# Tuning a minibinder against a DUF1311 domain-containing protein

The target, a DUF1311 domain-containing protein from an Alphaproteobacteria bacterium: MKRPSRLFFAGLAAALVASPLASAQTAEDCGNLPGTSTTHDLDLCYDRVYQRADAELNTVYRQLTDRLADPSERELLQQAEEVWVQYRDKECAFETAGTREGTIHPIEVSICLTAKTQAHIEELQQQLNCPDGDPTCMHHKKEGGG

The starting binder, a 69-residue minibinder: NTERAKRRLKRLKIIHRFFKKLLKRLEKSGGDNEEEIKAVKEQIKEIDKLIKYAEDELAELEAAEAEQQ

Predicted structure:
Amino acid sequence: MKRPSRLFFAGLAAALVASPLASAQTAEDCGNLPGTSTTHDLDLCYDRVYQRADAELNTVYRQLTDRLADPSERELLQQAEEVWVQYRDKECAFETAGTREGTIHPIEVSICLTAKTQAHIEELQQQLNCPDGDPTCMHHKKEGGG
Amino acid sequence: NTERAKRRLKRLKIIHRFFKKLLKRLEKSGGDNEEEIKAVKEQIKEIDKLIKYAEDELAELEAAEAEQQ
């Protein structure tokens, strides 16, 4: 019982220090960045843009999971998110299949994944930002004193 | 469907713009990058073809939708 493997460290509080200054990265132009001089550099740059969006999604997902009071609602969210990740990957594979044999394919895939991930982040943020008692939202944990 | 065709055209135009900016930057830097410039120019030509096909596809889908109205 001592040292449960599922007990995660309190390092999660450090993730809350990351303010939305990183959101300015969506205005970043990979073609104009110093050090981008090849098509491969563009690939790497747009992959990083996607990786940042995916990391933000994971952060927002954890925040929402932690806010939900009801274990059954948390399970529903987990199951929906697992299916949504598969949807994102397969839909982008389908939408970009026409460039599959071309050198721009990784870039098109990264742009597709980023766009879908950002839209999904907005959906989760709407739930995270719902006021207590709103019947269109899942049940949040009560704030102290409430 | 029309929404997927719109998204694809938008992505191709975004990629086209980024390759054009990369080309402009390579041409301004000068020096020993002639092979890179040639490769980027060839890629822009291929992206132009892809955009043309995507525009034609979208126009066909929109025309089909207008006939259903």

The target's site combines acidic helix residues (Glu91, Glu95, Glu108), a hydrophobic patch (Leu42, Ile104, Ile107, Ile111) and loops around Gly35 and Thr99. The binder lays its first helix across this surface, with the second helix near the target's Thr103 and Ile104.

All structures and outcomes here are predictions, and none rests on a measurement. Each trial makes replacements in the binder and is compared with the best design so far, initially the starting sequence.

## 1. What does I15F+L22T do to the first helix?

The modelled interaction gets much weaker. Phe15 keeps the contacts of Ile15 and also reaches the target's Leu42, but Thr22 gives up Leu22's hold on the target's Ser37 and Leu42. The binder's Arg11 also loses its hydrogen bond to the backbone of target Glu95. The larger ring may unsettle the helix, though either replacement could be responsible.

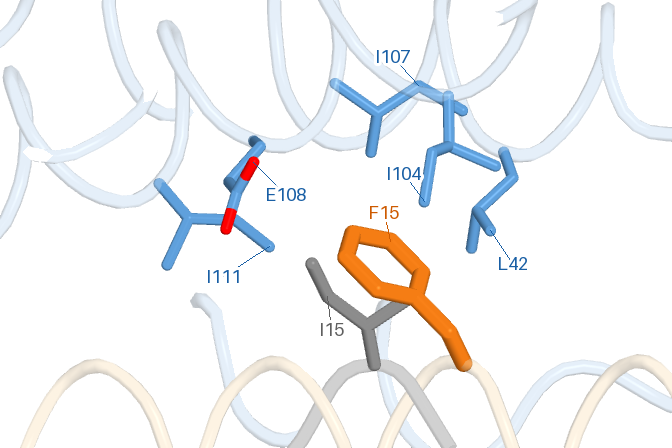
I15F beside the target's Leu42, Ile104, Ile107, Glu108 and Ile111, with the old side chain gray, the new one orange and target residues blue. These views use one predicted model apiece and draw its polar contacts as dashes; a bond that most other predictions lack is treated as absent in the text.

## 2. How does L26D fare, further along that helix?

It is predicted to be harmless, with no clear gain either, so Leu26 stays. Leucine rests against the target's Ser37, whereas aspartate finds no lasting partner. This contact at the edge of the site seems to contribute little.

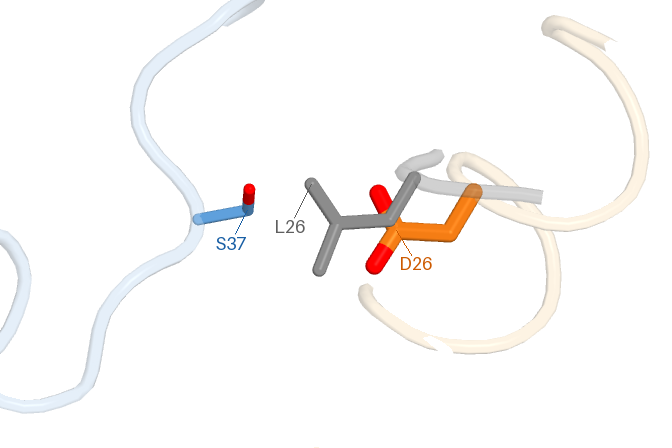
L26D and the target's Ser37.

## 3. What follows from R25K+Q43F, one replacement in each helix?

This variant is predicted to bind more weakly. Lys25 keeps the hydrogen bond to the backbone of target Leu33 but loses arginine's other contacts with Asn32, Pro34 and Thr36. Phe43 lies against the target's Thr39 and Thr103, yet its ring cannot supply the hydrogen bond Gln43 made to Thr103. Either loss could matter.

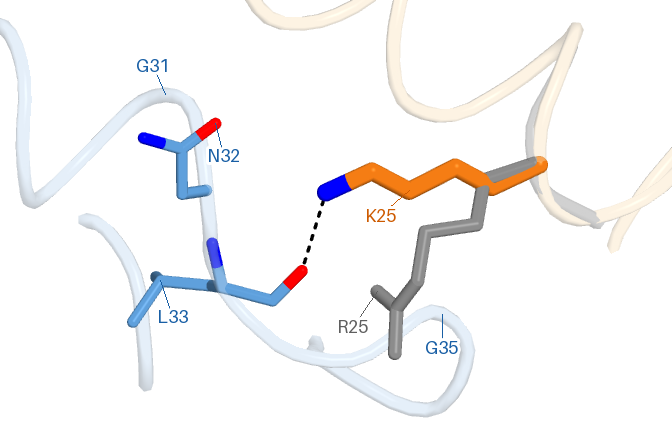
R25K near the target's Gly31, Asn32, Leu33 and Gly35, with the old binder laid onto the new pose.

## 4. How does the second helix respond to V40Q+I47Y?

The design is far less likely to bind, by the model, which cannot place it reliably. Val40 had no regular target contact, while Ile47 sat against the target's Ile104. Tyrosine may be too large there, or glutamine may disturb the binder's own packing.

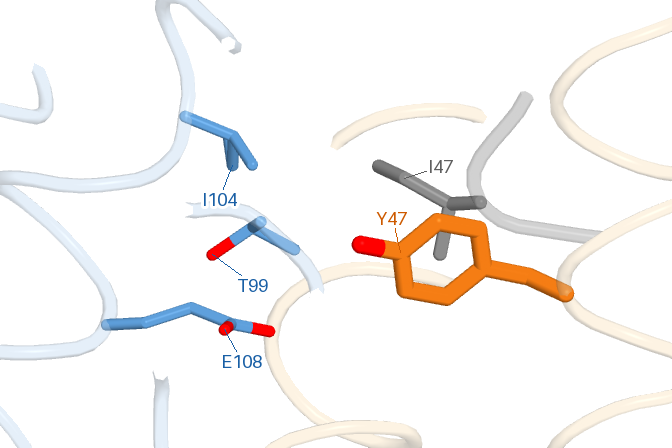
I47Y among the target's Thr99, Ile104 and Glu108.

## 5. What happens with R7Q, early in the first helix?

The modelled interaction gets weaker. Arg7 forms salt bridges with the target's Glu91 and Glu95, and neutral Gln7 makes no persistent contact. The attraction to these acids apparently outweighs any repulsion from the target's nearby Lys116.

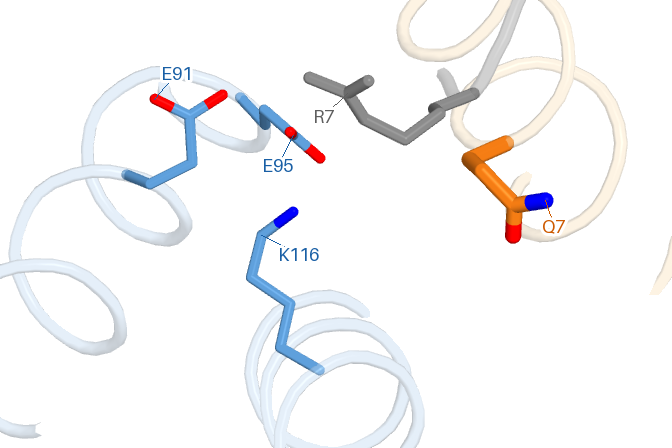
R7Q with the target's Glu91, Glu95 and Lys116.

## 6. What is the effect of R8Y+I14E on the first helix?

The pair is predicted to be very harmful, and the binder's placement becomes uncertain. Arg8 only grazed the target's Glu95, Gly98 and Glu108, and Ile14 only grazed Ile111, so lost contacts explain little. Removing a positive charge and adding a negative one may work against this acidic surface.

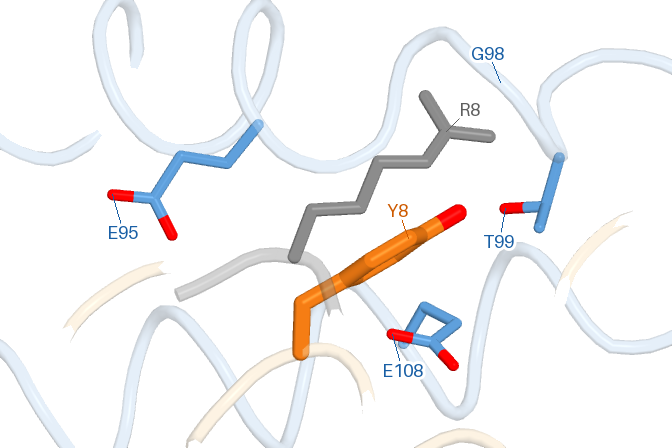
R8Y near the target's Glu95, Gly98, Thr99 and Glu108.

## 7. Where does R11E+I15V leave the design?

Binding becomes much less likely, by the model, and no dependable arrangement emerges. Arg11 formed salt bridges with the target's Glu95 and Glu108, which should repel a glutamate. Valine also offers less surface than Ile15 to the target's Ile104, Ile107 and Ile111. The charge reversal is a plausible cause, but it is not tested alone.

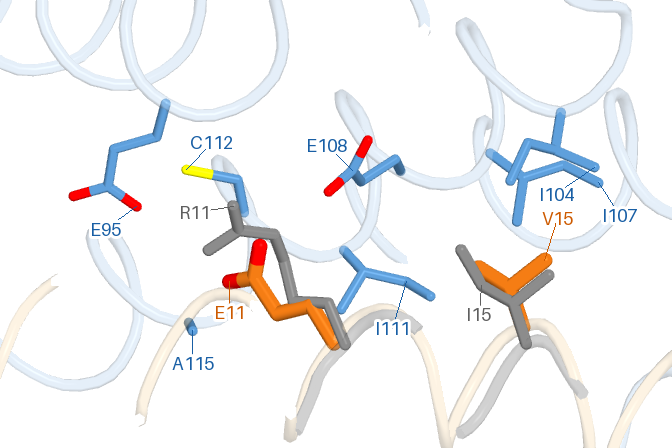
R11E+I15V facing the target's Glu95, Ile104, Ile107, Glu108 and Ile111, with the variant laid onto the earlier design's pose.

## 8. What comes of exchanging arginines in R4Y+R25L?

The modelled interaction gets far weaker, leaving no trustworthy picture of the complex. Arg4 made a salt bridge with the target's Glu91, and Arg25 hydrogen-bonded to the backbone of its Leu33 and Thr36. Tyrosine lacks the charge and leucine has no side-chain donor, so both ends of the contact strip may loosen.

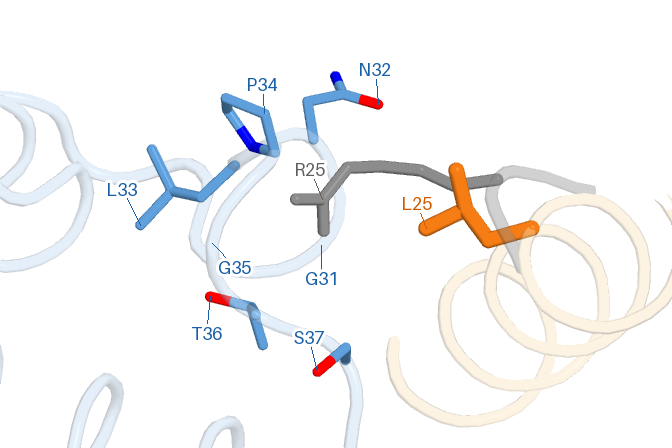
R25L beside the target's Gly31 through Ser37.

## 9. What does L50Y bring to the second helix?

The design is predicted to bind more tightly, and it becomes the best design so far. Leu50 only brushed the target's Thr99 and Ile104, whereas Tyr50 settles against both. The longer, flat side chain probably fills a gap, enough to offset the lost contact between binder Phe19 and target Leu42.

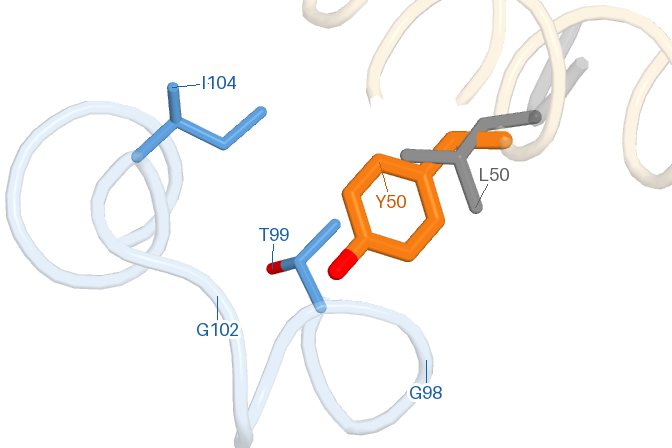
L50Y with the target's Gly98, Thr99, Gly102 and Ile104.

## 10. How does L22A+E36K affect the Tyr50 design?

The modelled interaction gets stronger, and both replacements are carried forward. By now Leu22 only skims the target's Gly35 and Ser37, and Ala22 still skims Gly35. Neither residue at binder position 36, in the second helix, holds a target contact. The contacts do not explain the gain, although extra positive charge may suit the acidic target.

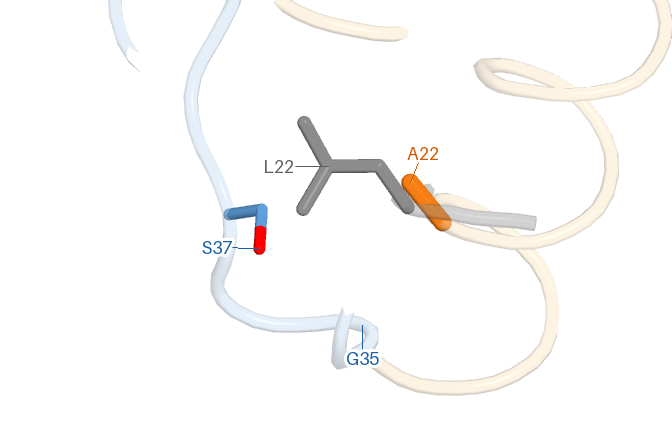
L22A near the target's Gly35 and Ser37.

## 11. What results from two isoleucines, R11I+F18I?

Much weaker binding is predicted. Ile11 still touches the target's Glu108, Ile111 and Cys112, but arginine's salt bridges and its hydrogen bond to the Glu95 backbone are gone. Ile18 keeps the target's Leu42 and trades Leu33 for Gly31 and Tyr46, while binder Lys21 loses its hydrogen bond to the Gly31 backbone. Nonpolar contact seems a poor substitute for these polar links.

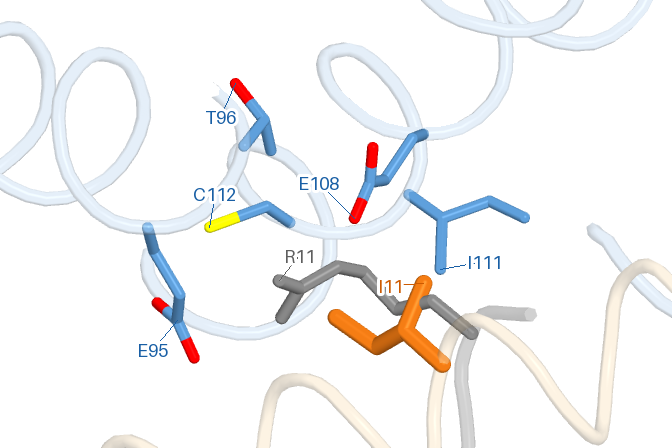
R11I with the target's Glu95, Thr96, Glu108, Ile111 and Cys112.

## 12. How does I47E play out in the second helix?

It is predicted to be harmful. Glu47 touches the target's Ile104 just as Ile47 did, so the contacts alone show no cause. A carboxylate pressed against a hydrocarbon side chain probably gives up water without gaining a polar partner.

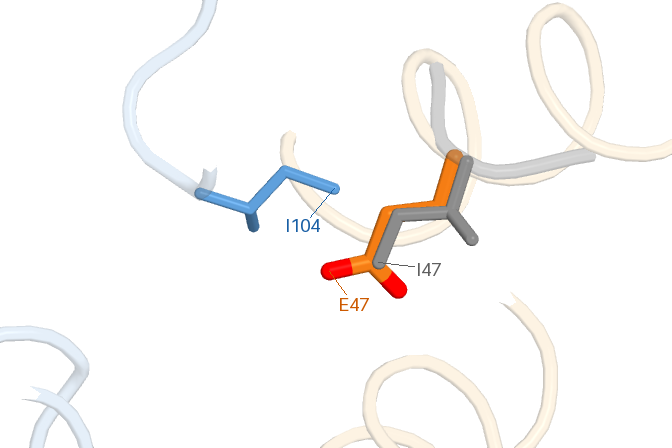
I47E against the target's Ile104.

## 13. What does the model make of R7I+Q43E?

It finds the design far less likely to bind. Ile7 loses the salt bridges to the target's Glu91 and Glu95, while Glu43 preserves the hydrogen bond to Thr103. The loss of Arg7 echoes trial 5, though the added negative charge may also contribute.

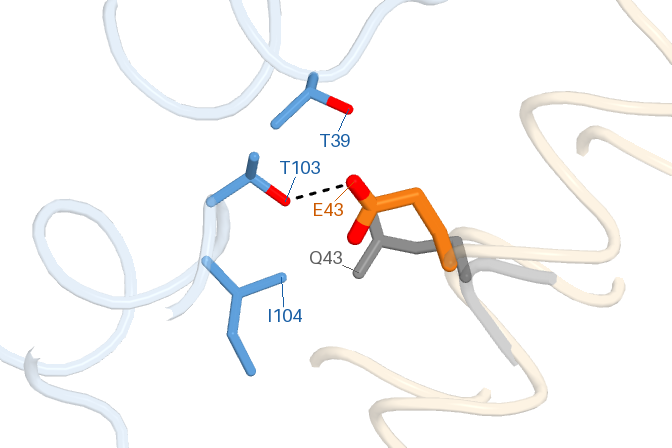
Q43E with the target's Thr39, Thr103 and Ile104.

## 14. What happens when Y50T puts a small polar residue at position 50?

The modelled interaction gets much weaker. Tyr50 lay against the target's Thr99 and Ile104, but threonine only just reaches Thr99. Binder Lys21 also loses its hydrogen bond to the target's Gly31 backbone. Keeping a hydroxyl apparently does not make up for the missing ring.

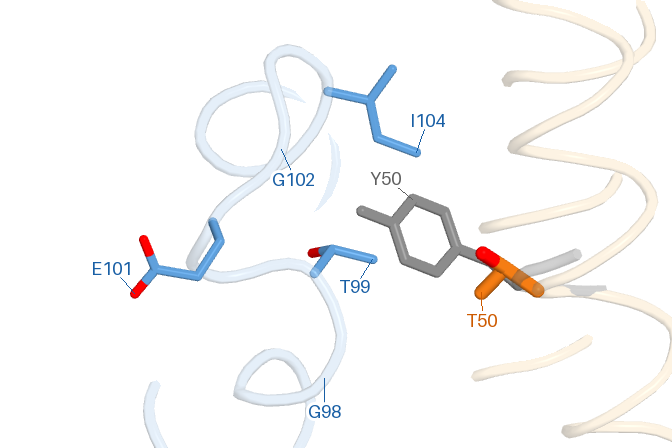
Y50T near the target's Gly98, Thr99, Glu101, Gly102 and Ile104.

## 15. And with Y50L, which restores the original leucine?

This version is predicted to bind far more weakly. Leucine makes only glancing contact with the target's Thr99 and Ile104. Together with trials 9 and 14, this suggests that the position needs tyrosine's reach and broad face as well as nonpolar character.

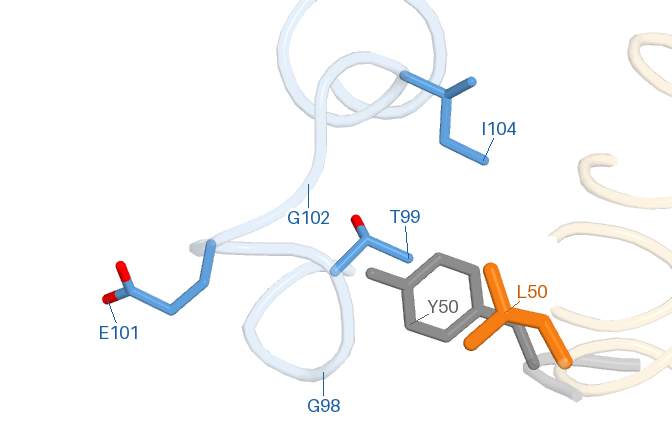
Y50L near the target's Gly98, Thr99, Glu101, Gly102 and Ile104.

## 16. What does a tyrosine do in the first helix, as I14Y?

The replacement is predicted to be very harmful. Tyr14 makes fuller contact with the target's Tyr46 and Ile111 than Ile14 did, but binder Phe18, one turn away, loses the target's Leu33. The ring may displace its neighbour, so added contact at one position need not help the whole interface.

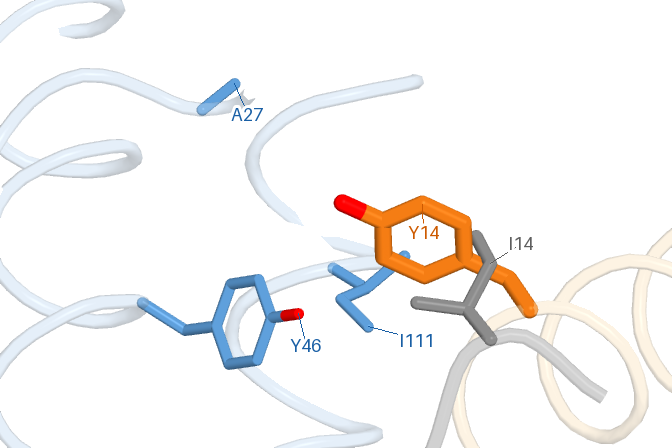
I14Y with the target's Ala27, Tyr46 and Ile111.

## 17. How does R25K+N33H turn out?

The design is more likely to bind, by the model, and becomes the best design so far. Lys25 keeps the hydrogen bond to the backbone of target Leu33, and both it and binder Leu26 now rest against Gly35. His33, in the binder's loop, lightly touches the target's Thr36. The fit to this loop may be closer, but R25K also appeared in the losing pair of trial 3, so it cannot take the credit alone.

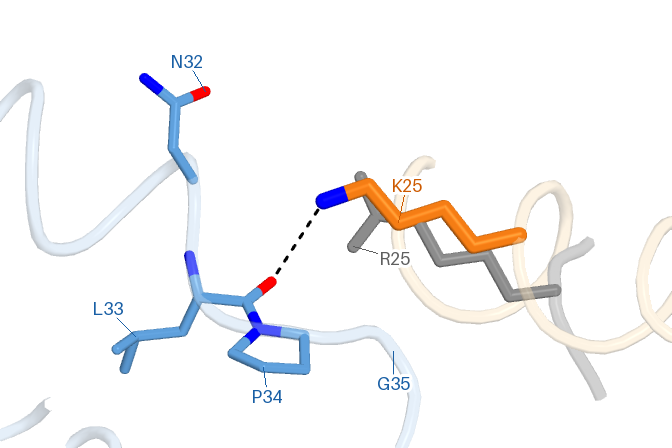
R25K with the target's Asn32, Leu33, Pro34 and Gly35.

## 18. What follows from the aromatic pair R11Y+Y50H?

The modelled interaction gets far weaker, and the binder shifts position. Tyr11 abandons the target's Glu95 and Glu108 for Ala27, Glu28 and Tyr46, while His50 keeps Thr99 but loses Ile104. Binder Arg7 loses its salt bridge to target Glu91, and a new one between binder Lys10 and target Glu28 apparently cannot compensate. Either replacement could drive the shift.

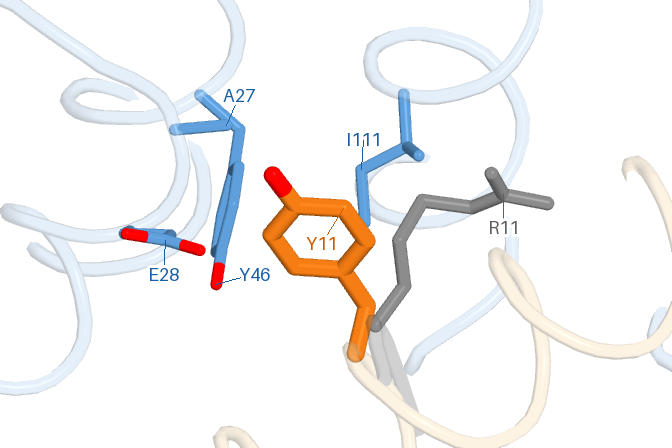
R11Y with the target's Ala27, Glu28, Tyr46 and Ile111, with the old binder laid onto the new pose.

## What this target wants from a binder

The best design overall comes from trial 17 and carries L22A+R25K+N33H+E36K+L50Y. It is predicted to bind much more tightly than the start, with a confidently modelled interface.

Its sequence: NTERAKRRLKRLKIIHRFFKKALKKLEKSGGDHEEKIKAVKEQIKEIDKYIKYAEDELAELEAAEAEQQ

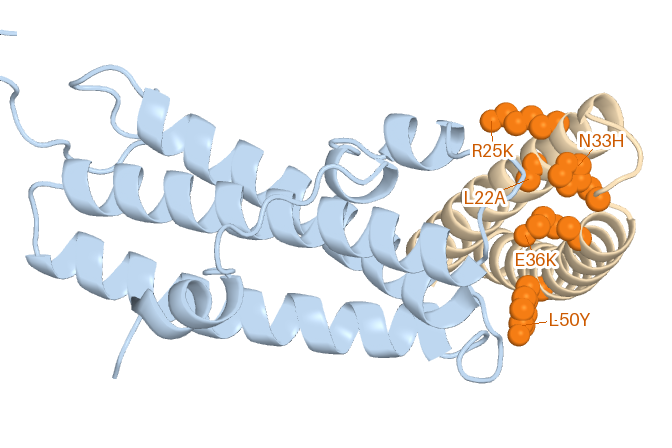
The whole final complex, with the target pale blue, the binder pale orange and side chains that differ from the start as orange spheres.

The predictions favor long, positive side chains at binder positions 4, 7 and 11, facing the target's Glu91, Glu95 and Glu108. Only Arg7 is tested alone, but every variant lacking Arg4 or Arg11 also fares much worse.

In the middle, they favor keeping Ile15, Phe18 and Phe19 over the target's hydrophobic patch, although the evidence is indirect. The second helix does best with nonpolar Ile47 against target Ile104 and with Tyr50 spanning Thr99 and Ile104, the only gain traced to a single replacement. Binder Gln43 adds hydrogen bonds to the target's Thr39 and Thr103.

Along the target's Gly31 to Thr36 stretch, the favored design uses Lys21 and Lys25 as donors to the backbone, with a small Ala22 between them. Binder position 26 appears more forgiving.

The predictions argue against neutralizing the binder's arginines opposite the acids, placing an acid at position 47, shortening Tyr50 or putting a bulky ring at position 14.